# A nanobody against a DksA/TraR-type zinc finger protein

Target, a DksA/TraR C4-type zinc finger domain-containing protein from the Patescibacteria group: MNDYTKYKKALDTEFENLGKELSKLGIQNIEDPSSWDVKNPEMDIMGADENEVADRSEEIQIDSIILNELTVRYNNVVRALRKLKDGTYGMCEIDGKPIEEDRLQANPSARTCMEHVEQEQV

Starting nanobody: QVQLQESGGGLVQAGGSLRLSCVASGRTISDDVMVWFRQAPGKERKFVAAILSTITLYAESVKGRFTISRDNAKNTVHLQMNSLKPEDTAVYYCHSLDTSTRKNYWGKGTQVTVSS

Structure prediction before any mutation:
């Protein structure tokens, strides 16, 4: 019998940590909670000139890279928690076979087995 | 005046290891998002790894080989690079994002060269 409940604590912890970090960098989209938008840096610049705004635009792109990575992990954790609740956790989304135990131990929010890891796109 | 100073680069054979350090002065970086980027000759600067308060992130090309860590007592971030490959050859830059003010700081970079 596969007992996946041992991963729930790790997933709950990661969910909390990801939410905290996401809130520092972005704003959750009200109409699509799986989406996060970078905070507008222009709202943080009082009296900025054209050159300062351009520098902020480059900073937004760096923030977007980090925010995107966090968002993917956050959504995977949400999916994993839902699967634990629904009893479908631990199955590869591509071929339906059980995900390797060592992969789940290393990454409890994994969506696929190692063979299909490249197909874990959002 | 905020400064980030990278060190630990150099020449290493493929399969070898290097440990990069980034020491900050002029501000405490314990609450910052700290990022390593790299830029190969003629290429755009690319994300390598980031460390946040409770989370680490890695580019897929370095996952499992590189480890980012933070030593708040020394105001320093490290990048442990193992199993190095020639394609890891680049100038590595330390970057700090102050999430409260949204200000960014860059280091000057350190060269890493991996020979085959």
């Amino acid at each position: 019998m596969n007992d996946y409940t041992k991963y729930k604590k790790a997933l709950d912890t990661e969910f909390e940590n990801l939410g905290k970090e996401l809130s520092k960098l972005g704003i959750q989209n009200i109409e699509d909670p799986s989406s996060w938008d970078v905070k507008n840096p222009e709202m943080d610049i009082m009296g900025a000139d054209e050159n300062e705004v351009a520098d902020r635009s480059e900073e937004i792109q760096i923030d977007s890279i980090i925010l995107n990575e966090l968002t993917v992990r956050y959504n995977n954790v949400v999916r994993a928690l839902r699967k634990l609740k629904d009893g479908t956790y631990g199955m590869c989304e591509i071929d339906g076979k059980p995900i390797e135990e060592d992969r789940l131990q290393a990454n409890p929010s994994a969506r696929t087995c190692m063979e299909h890891v490249e197909q874990e796109q959002v | 005046q905020v400064q980030l100073q990278e060190s630990g680069g150099g020449l290493v054979q493929a399969g070898g290891s290097l440990r990069l350090s980034c020491v900050a002065s002029g501000r405490t970086i314990s609450d910052d998002v700290m990022v390593w980027f790299r830029q190969a000759p003629g290429k755009e600067r690319k994300f390598v790894a980031a460390i946040l308060s409770t989370i680490t992130l890695y580019a897929e090309s370095v996952k499992g080989r590189f480890t980012i860590s933070r030593d708040n007592a020394k105001n320093t971030v490290h990048l442990q690079m193992n199993s190095l490959k020639p394609e890891d050859t680049a100038v590595y830059y330390c970057h700090s994002l102050d999430t409260s003010t949204r200000k960014n700081y860059w280091g000057k970079g350190t060269q890493v060269t991996v020979s085959s």

The site is mostly helical. Target residues Leu18, Ile62, Ile66 and Leu70 offer hydrophobic surface, bordered by charged residues such as Glu21, Lys24, Asp63, Glu69 and Arg73. The binder initially meets it with CDR2, CDR3 and the framework residues Phe37 and Phe47. Numbering runs sequentially along each chain and follows no antibody scheme. All structures and binding changes here are computed predictions, not measurements.

## CDR2 and the rim of the site

The mutant Leu52Ala/Ser53Gly/Asn104His has a positive predicted effect and becomes the working design. The shortened CDR2 side chains give up packing on target Leu70 and hydrogen bonds to target Glu21 and Lys24. In CDR3, His104 keeps the contact with target Glu59, adds packing on Ile62 and hydrogen-bonds to Asp63, while binder Thr99 reaches target Lys24. The histidine is a plausible contributor, though no edit is tested alone.

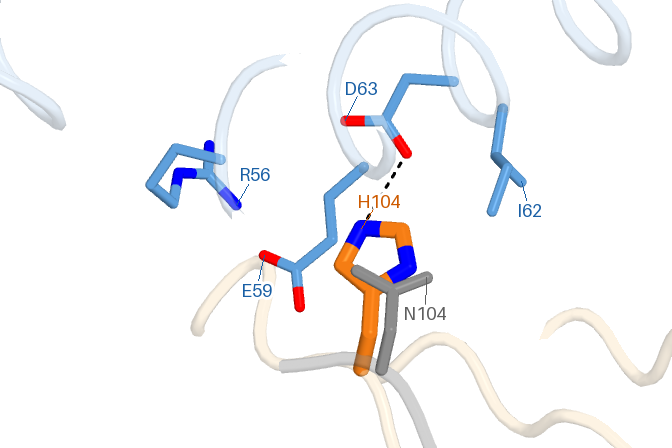
Asn104His near target Glu59, Ile62 and Asp63, with the old side chain gray, the new one orange and target residues blue. Only one of the repeated predictions is pictured each time, with dashes for its possible hydrogen bonds; some don't hold up in repeat predictions, and the text doesn't count them.

With Asp31Leu/Ile55Tyr, the modelled interface deteriorates. Leu31 finds no lasting contact. Tyr55 retains isoleucine's partners, target Asn17, Leu18 and Leu70, and adds hydrogen bonds to Glu14 and the Leu18 backbone. However, binder Arg45 loses its salt bridge to target Glu58, and binder Phe47 leaves target Ile66. The larger ring may gain locally at the expense of the overall fit.

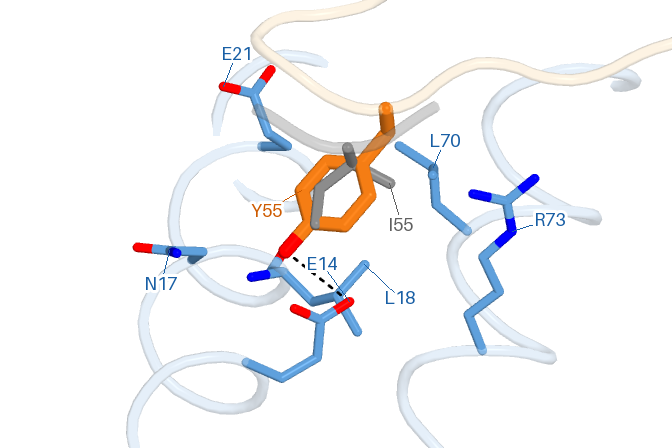
Ile55Tyr among target Glu14, Asn17, Leu18, Glu21 and Leu70.

For Gly53Asn/Leu57Ile/Thr99Ile, the predicted effect is strongly negative. Asn53 only grazes target Glu21, as glycine does. Ile57 exchanges target Glu69 for Arg73, Ile99 loses target Leu25, and the binder shifts, taking its Phe47 off target Ile66. Isoleucine branches closer to the backbone than leucine, so even this conservative edit at 57 may alter the fit.

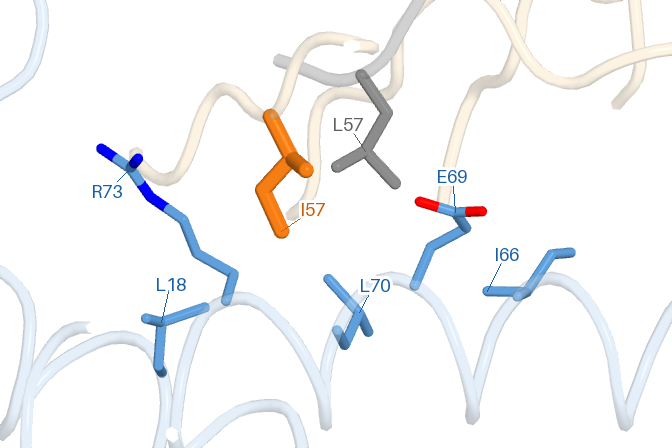
Leu57Ile beside target Ile66, Glu69, Leu70 and Arg73.

Ile55Tyr/Thr99Phe makes the modelled interface deteriorate sharply. No reliable binding pose emerges, so the new contacts cannot be read. In the working design, Ile55 lies against target Asn17, Leu18 and Leu70, and Thr99 against target Lys24 and Leu25; aromatic rings may be too bulky for these places.

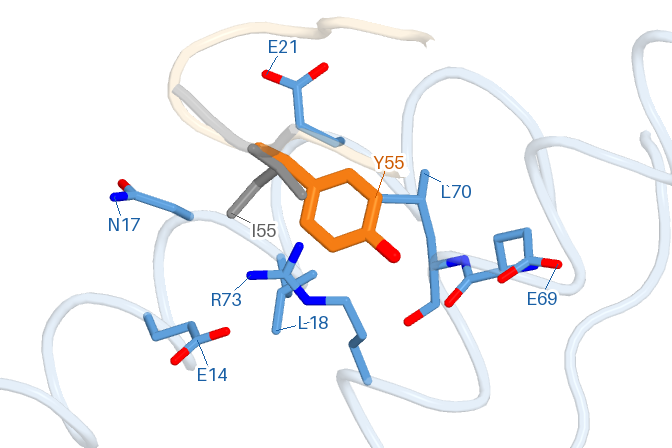
Ile55Tyr laid onto the working design's pose, near target Asn17, Leu18 and Leu70.

The predicted effect of Thr54Lys/His104Ser is neutral, and the working design is retained. Lys54 packs against target Asn17 instead of hydrogen-bonding to it. Ser104 gives up target Ile62 and Asp63 and merely brushes Glu59, and the salt bridge from binder Arg45 disappears. The contacts do not explain this tolerance, but it shows that histidine is not indispensable at 104.

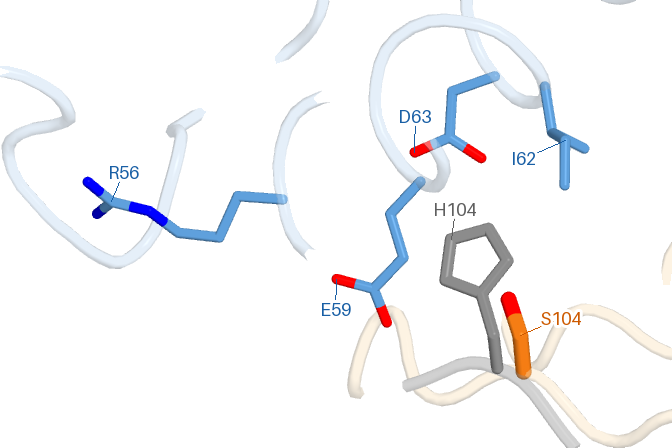
His104Ser near target Glu59, Ile62 and Asp63.

Gly53Ser/Thr54Ile/Leu57Ala has a negative predicted effect. Ser53 does not recover its original hydrogen bonds, and Ile54 cannot make threonine's bond to target Asn17. Ala57 scarcely reaches target Glu69 and Leu70, and binder Ile55 also loses Leu70. Leaving this hydrophobic residue poorly covered is a likely cost.

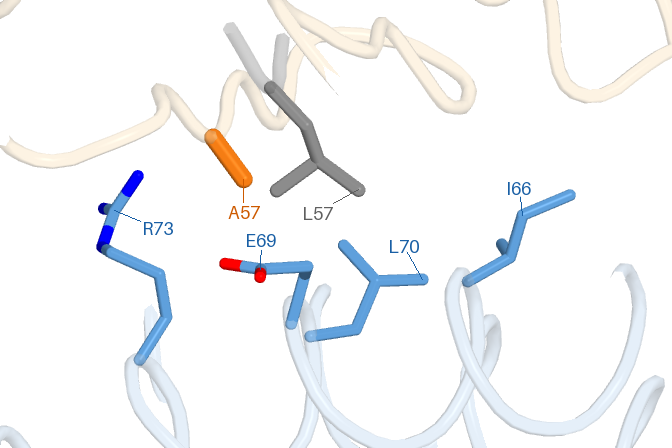
Leu57Ala beside target Glu69, Leu70 and Arg73.

## CDR3 and the hydrophobic centre

In the mutant Gly53Val/Ile55Val/Arg102Phe, the modelled interface deteriorates severely. The binder has no dependable pose. Valine adds bulk at 53, near target Glu21, and shortens the side chain at 55, near target Leu18 and Leu70. Phenylalanine cannot form Arg102's salt bridge to target Asp63. Any of these edits could be responsible.

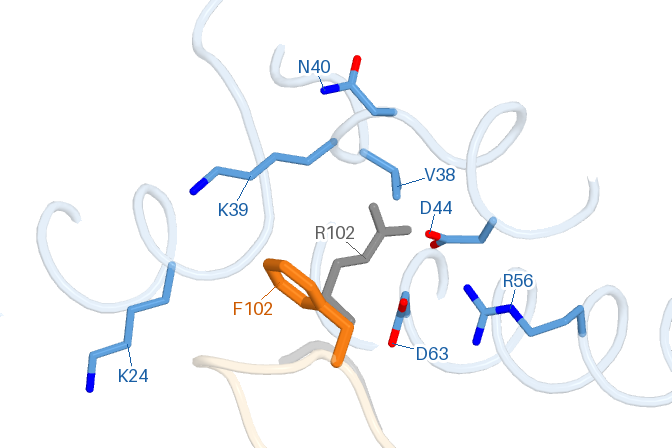
Arg102Phe laid onto the working design's pose, near target Lys39 and Asp63.

With Thr56Pro/Leu97Ile, the modelled interface improves, and both edits enter the working design. Pro56 preserves the backbone hydrogen bond to target Arg73 and may stiffen the loop. Ile97 lightly touches target Ile62 and Ile66 as well as leucine's neighbours, Leu25 and Asp63, and binder Ile55 gains packing on target Glu21. Meanwhile binder Thr54 loses its bond to target Asn17, and binder Arg102 its salt bridge to target Asp63, suggesting that shape matters more than these polar links.

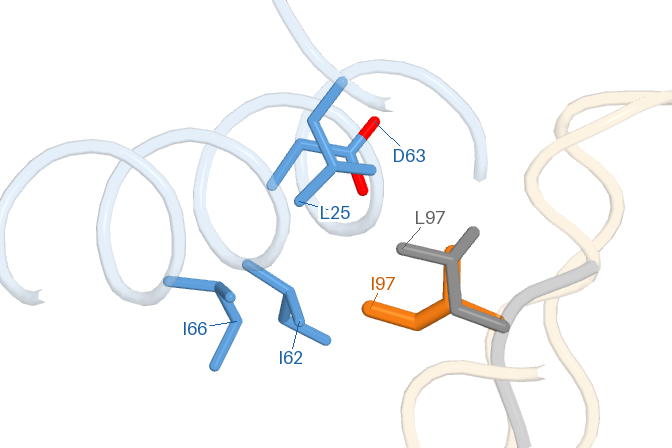
Leu97Ile among target Leu25, Ile62, Asp63 and Ile66.

The predicted effect of Val33Ile/Ile97Met/His104Asn is negative. Ile33 adds target Leu25 to its contact with Ile66, but Met97 packs only on target Asp63, and Asn104 only on Glu59. Binder Val35 also leaves target Ile66. Although binder Arg102 regains its salt bridge, this apparently fails to offset the rearranged packing around target Ile62 and Ile66.

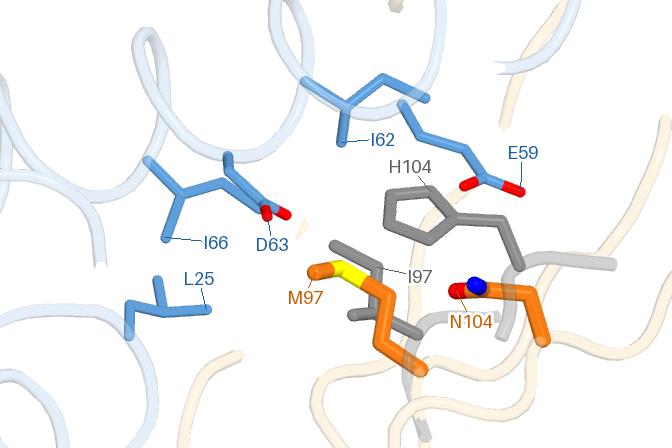
Ile97Met and His104Asn near target Glu59, Ile62, Asp63 and Ile66.

## Around target Ile66, Glu69 and Leu70

Asp31Asn/Leu57Asp has a strongly negative predicted effect. Residue 31 remains marginal to target Lys24. Asp57, however, abandons target Leu70 and places a negative charge next to Glu69. Binder Val33, Phe47 and Ile55 lose their respective contacts with target Ile66, Ile65 and Leu70. Repulsion and lost hydrophobic packing together offer a likely explanation.

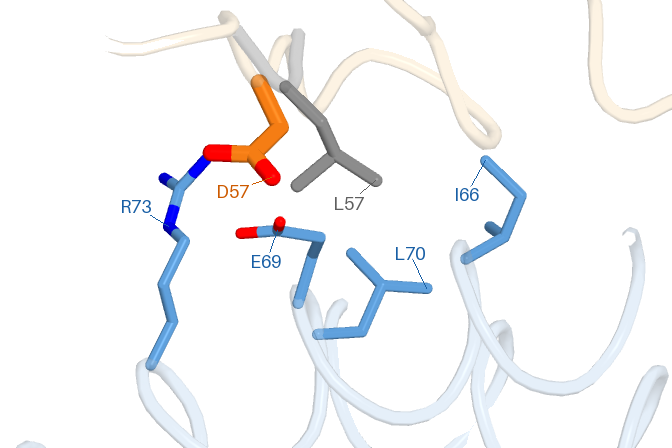
Leu57Asp beside target Glu69 and Leu70.

Leu57Met/His104Lys leaves the modelled interface essentially unchanged and is not carried forward. Flexible, nonpolar Met57 keeps target Glu69 and Leu70 and also reaches Ile66. Lys104 trades histidine's packing and hydrogen bond for a salt bridge to target Asp63. Both side chains seem chemically suitable, though binder Val35 and Phe47 lose target Ile66, which may cancel any gain.

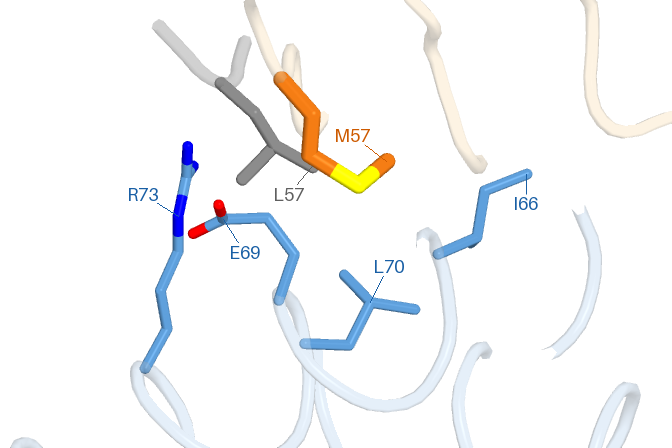
Leu57Met against target Ile66, Glu69 and Leu70.

The modelled interface deteriorates markedly with Ala50Gln/Thr99Phe. Gln50 packs on target Ile66, which alanine hardly reaches, and Phe99 keeps target Leu25 but loses Lys24. Binder Phe47 comes away from target Ile65 and Ile66, and binder Ile55 from target Leu70. The added bulk may hold the surfaces apart, and a polar amide is a poor partner for isoleucine.

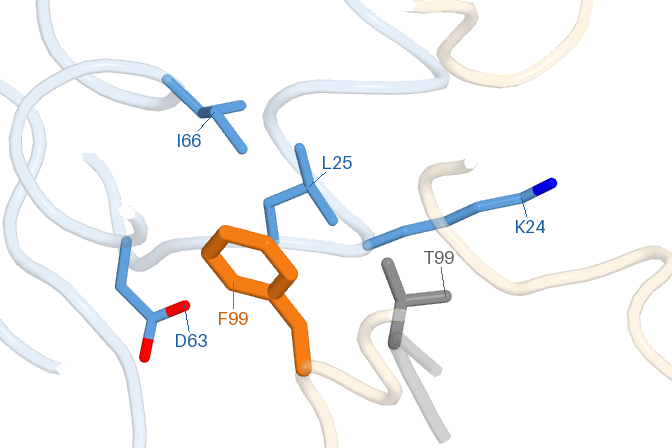
Thr99Phe near target Lys24 and Leu25.

For Thr54Pro/Leu57Tyr/His95Glu, the predicted effect is large and negative. The binder adopts a different pose, with Tyr57 on target Ile65 instead of Glu69 and Leu70. Neither Pro54 nor Glu95 holds a persistent contact, whereas His95 packs on target Ile62. A large ring at 57 and an extra acid facing an acidic helix could each disfavor the earlier pose.

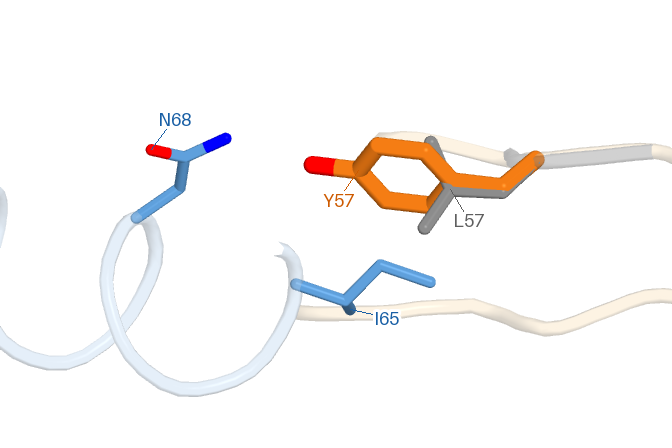
Leu57Tyr near target Ile65 and Asn68, with the old binder laid onto the new pose.

## The flanks at target Glu21, Lys39 and Asp63

Pro56Ala/Arg102Lys is neutral in its predicted effect, so the working design stands. Ala56 keeps the hydrogen bond to target Arg73, as expected of a backbone interaction, and any stiffening by proline appears dispensable. Lys102 packs on target Lys39 instead of bonding to its backbone, while preserving a long, positively charged side chain.

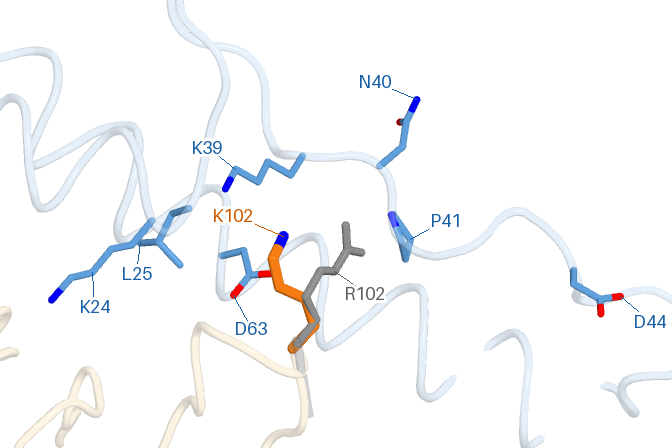
Arg102Lys near target Lys39, Asp44 and Asp63.

With Ala52Phe/Gly53Ser/His104Ser, the modelled interface deteriorates. Phe52 spreads from target Glu21 onto Lys24, Leu25, Ile66 and Leu70. Ser53 loses the backbone hydrogen bond that glycine now makes to target Glu21, and Ser104 retains only target Glu59, through a hydrogen bond. The pose shifts, pulling binder Val33 and Val35 off target Ile66 and binder Phe37 off target Ile62. Since Ser104 is tolerated in an earlier mutant, crowding in CDR2 is the likelier cause.

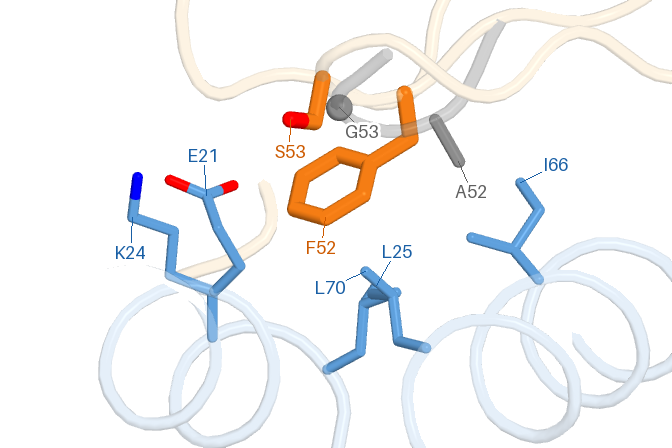
Ala52Phe and Gly53Ser near target Glu21, Lys24, Leu25, Ile66 and Leu70, with the old binder laid onto the new pose.

The mutant Ala52Gln/Tyr58Phe/His104Met has a strongly negative predicted effect. Gln52 hydrogen-bonds to target Glu21 and reaches Leu25 and Leu70, but binder Val33 and Val35 again lose target Ile66. Phe58 drops tyrosine's faint contact with target Glu69, and Met104 loses target Ile62 and Asp63. As with phenylalanine, a larger residue at 52 may make contacts by displacing more useful ones.

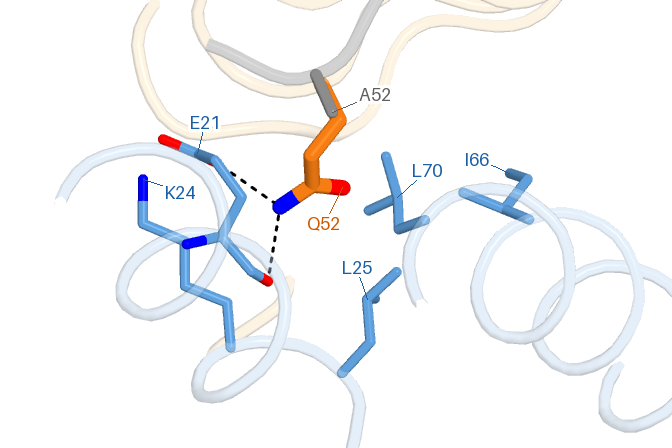
Ala52Gln among target Glu21, Leu25, Ile66 and Leu70.

Under Arg102Gln/His104Lys, the modelled interface deteriorates. Gln102 loses the hydrogen bond to the target's Lys39 backbone and sits only loosely by Lys24 and Lys39. Lys104 again pairs with target Asp63. Because lysine is tolerated at 104 alongside Met57, the loss of length and charge at 102 is the more probable cause.

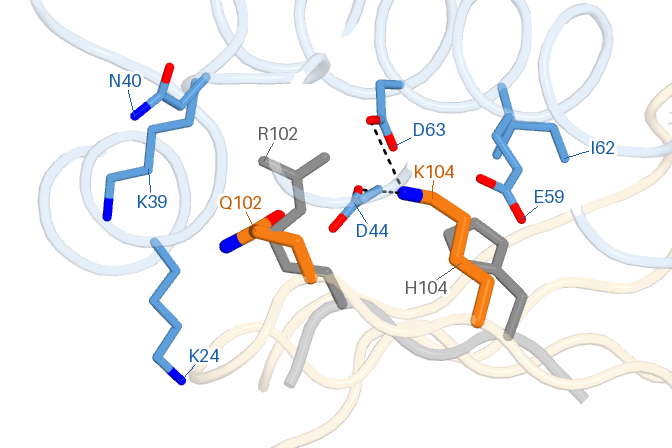
Arg102Gln and His104Lys near target Lys24, Lys39, Glu59 and Asp63.

## The interface as a whole

The best design carries Leu52Ala/Ser53Gly/Thr56Pro/Leu97Ile/Asn104His. Its modelled interface improves greatly on the start, although it is predicted with only moderate confidence.

Its sequence: QVQLQESGGGLVQAGGSLRLSCVASGRTISDDVMVWFRQAPGKERKFVAAIAGTIPLYAESVKGRFTISRDNAKNTVHLQMNSLKPEDTAVYYCHSIDTSTRKHYWGKGTQVTVSS

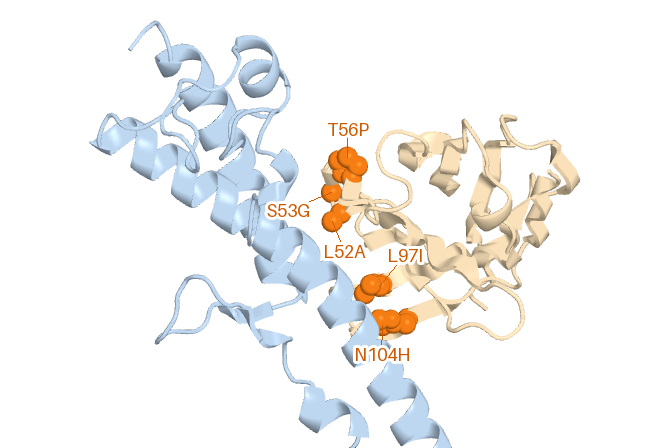
The whole final complex, with the target pale blue, the binder pale orange and side chains that differ from the start as orange spheres.

The predictions favor close packing on the target's hydrophobic residues. Binder Val33, Val35 and Phe47 cover target Ile66, while binder Phe37, His95, His104 and Trp106 cover target Ile62, with Ile97 close to both. In CDR2, medium-sized nonpolar side chains suit target Leu18 and Leu70: isoleucine at 55, and leucine or methionine at 57. Small residues are preferred at binder positions 50, 52 and 53, and threonine at 99, against target Lys24 and Leu25.

At the rim, the predictions favor a long, basic side chain at binder position 102. Position 104 is more permissive, with histidine or lysine able to engage target Asp63. Position 56 bonds to target Arg73 through its backbone and accepts proline or alanine.

The edits to avoid, bearing in mind that they are only tested in combination, are acids at binder positions 57 and 95, aromatic rings at 55, 57 and 99, and added bulk at 50, 52 and 53. In these models, new contacts seldom compensate for disturbing the packing on target Ile62, Ile66 and Leu70.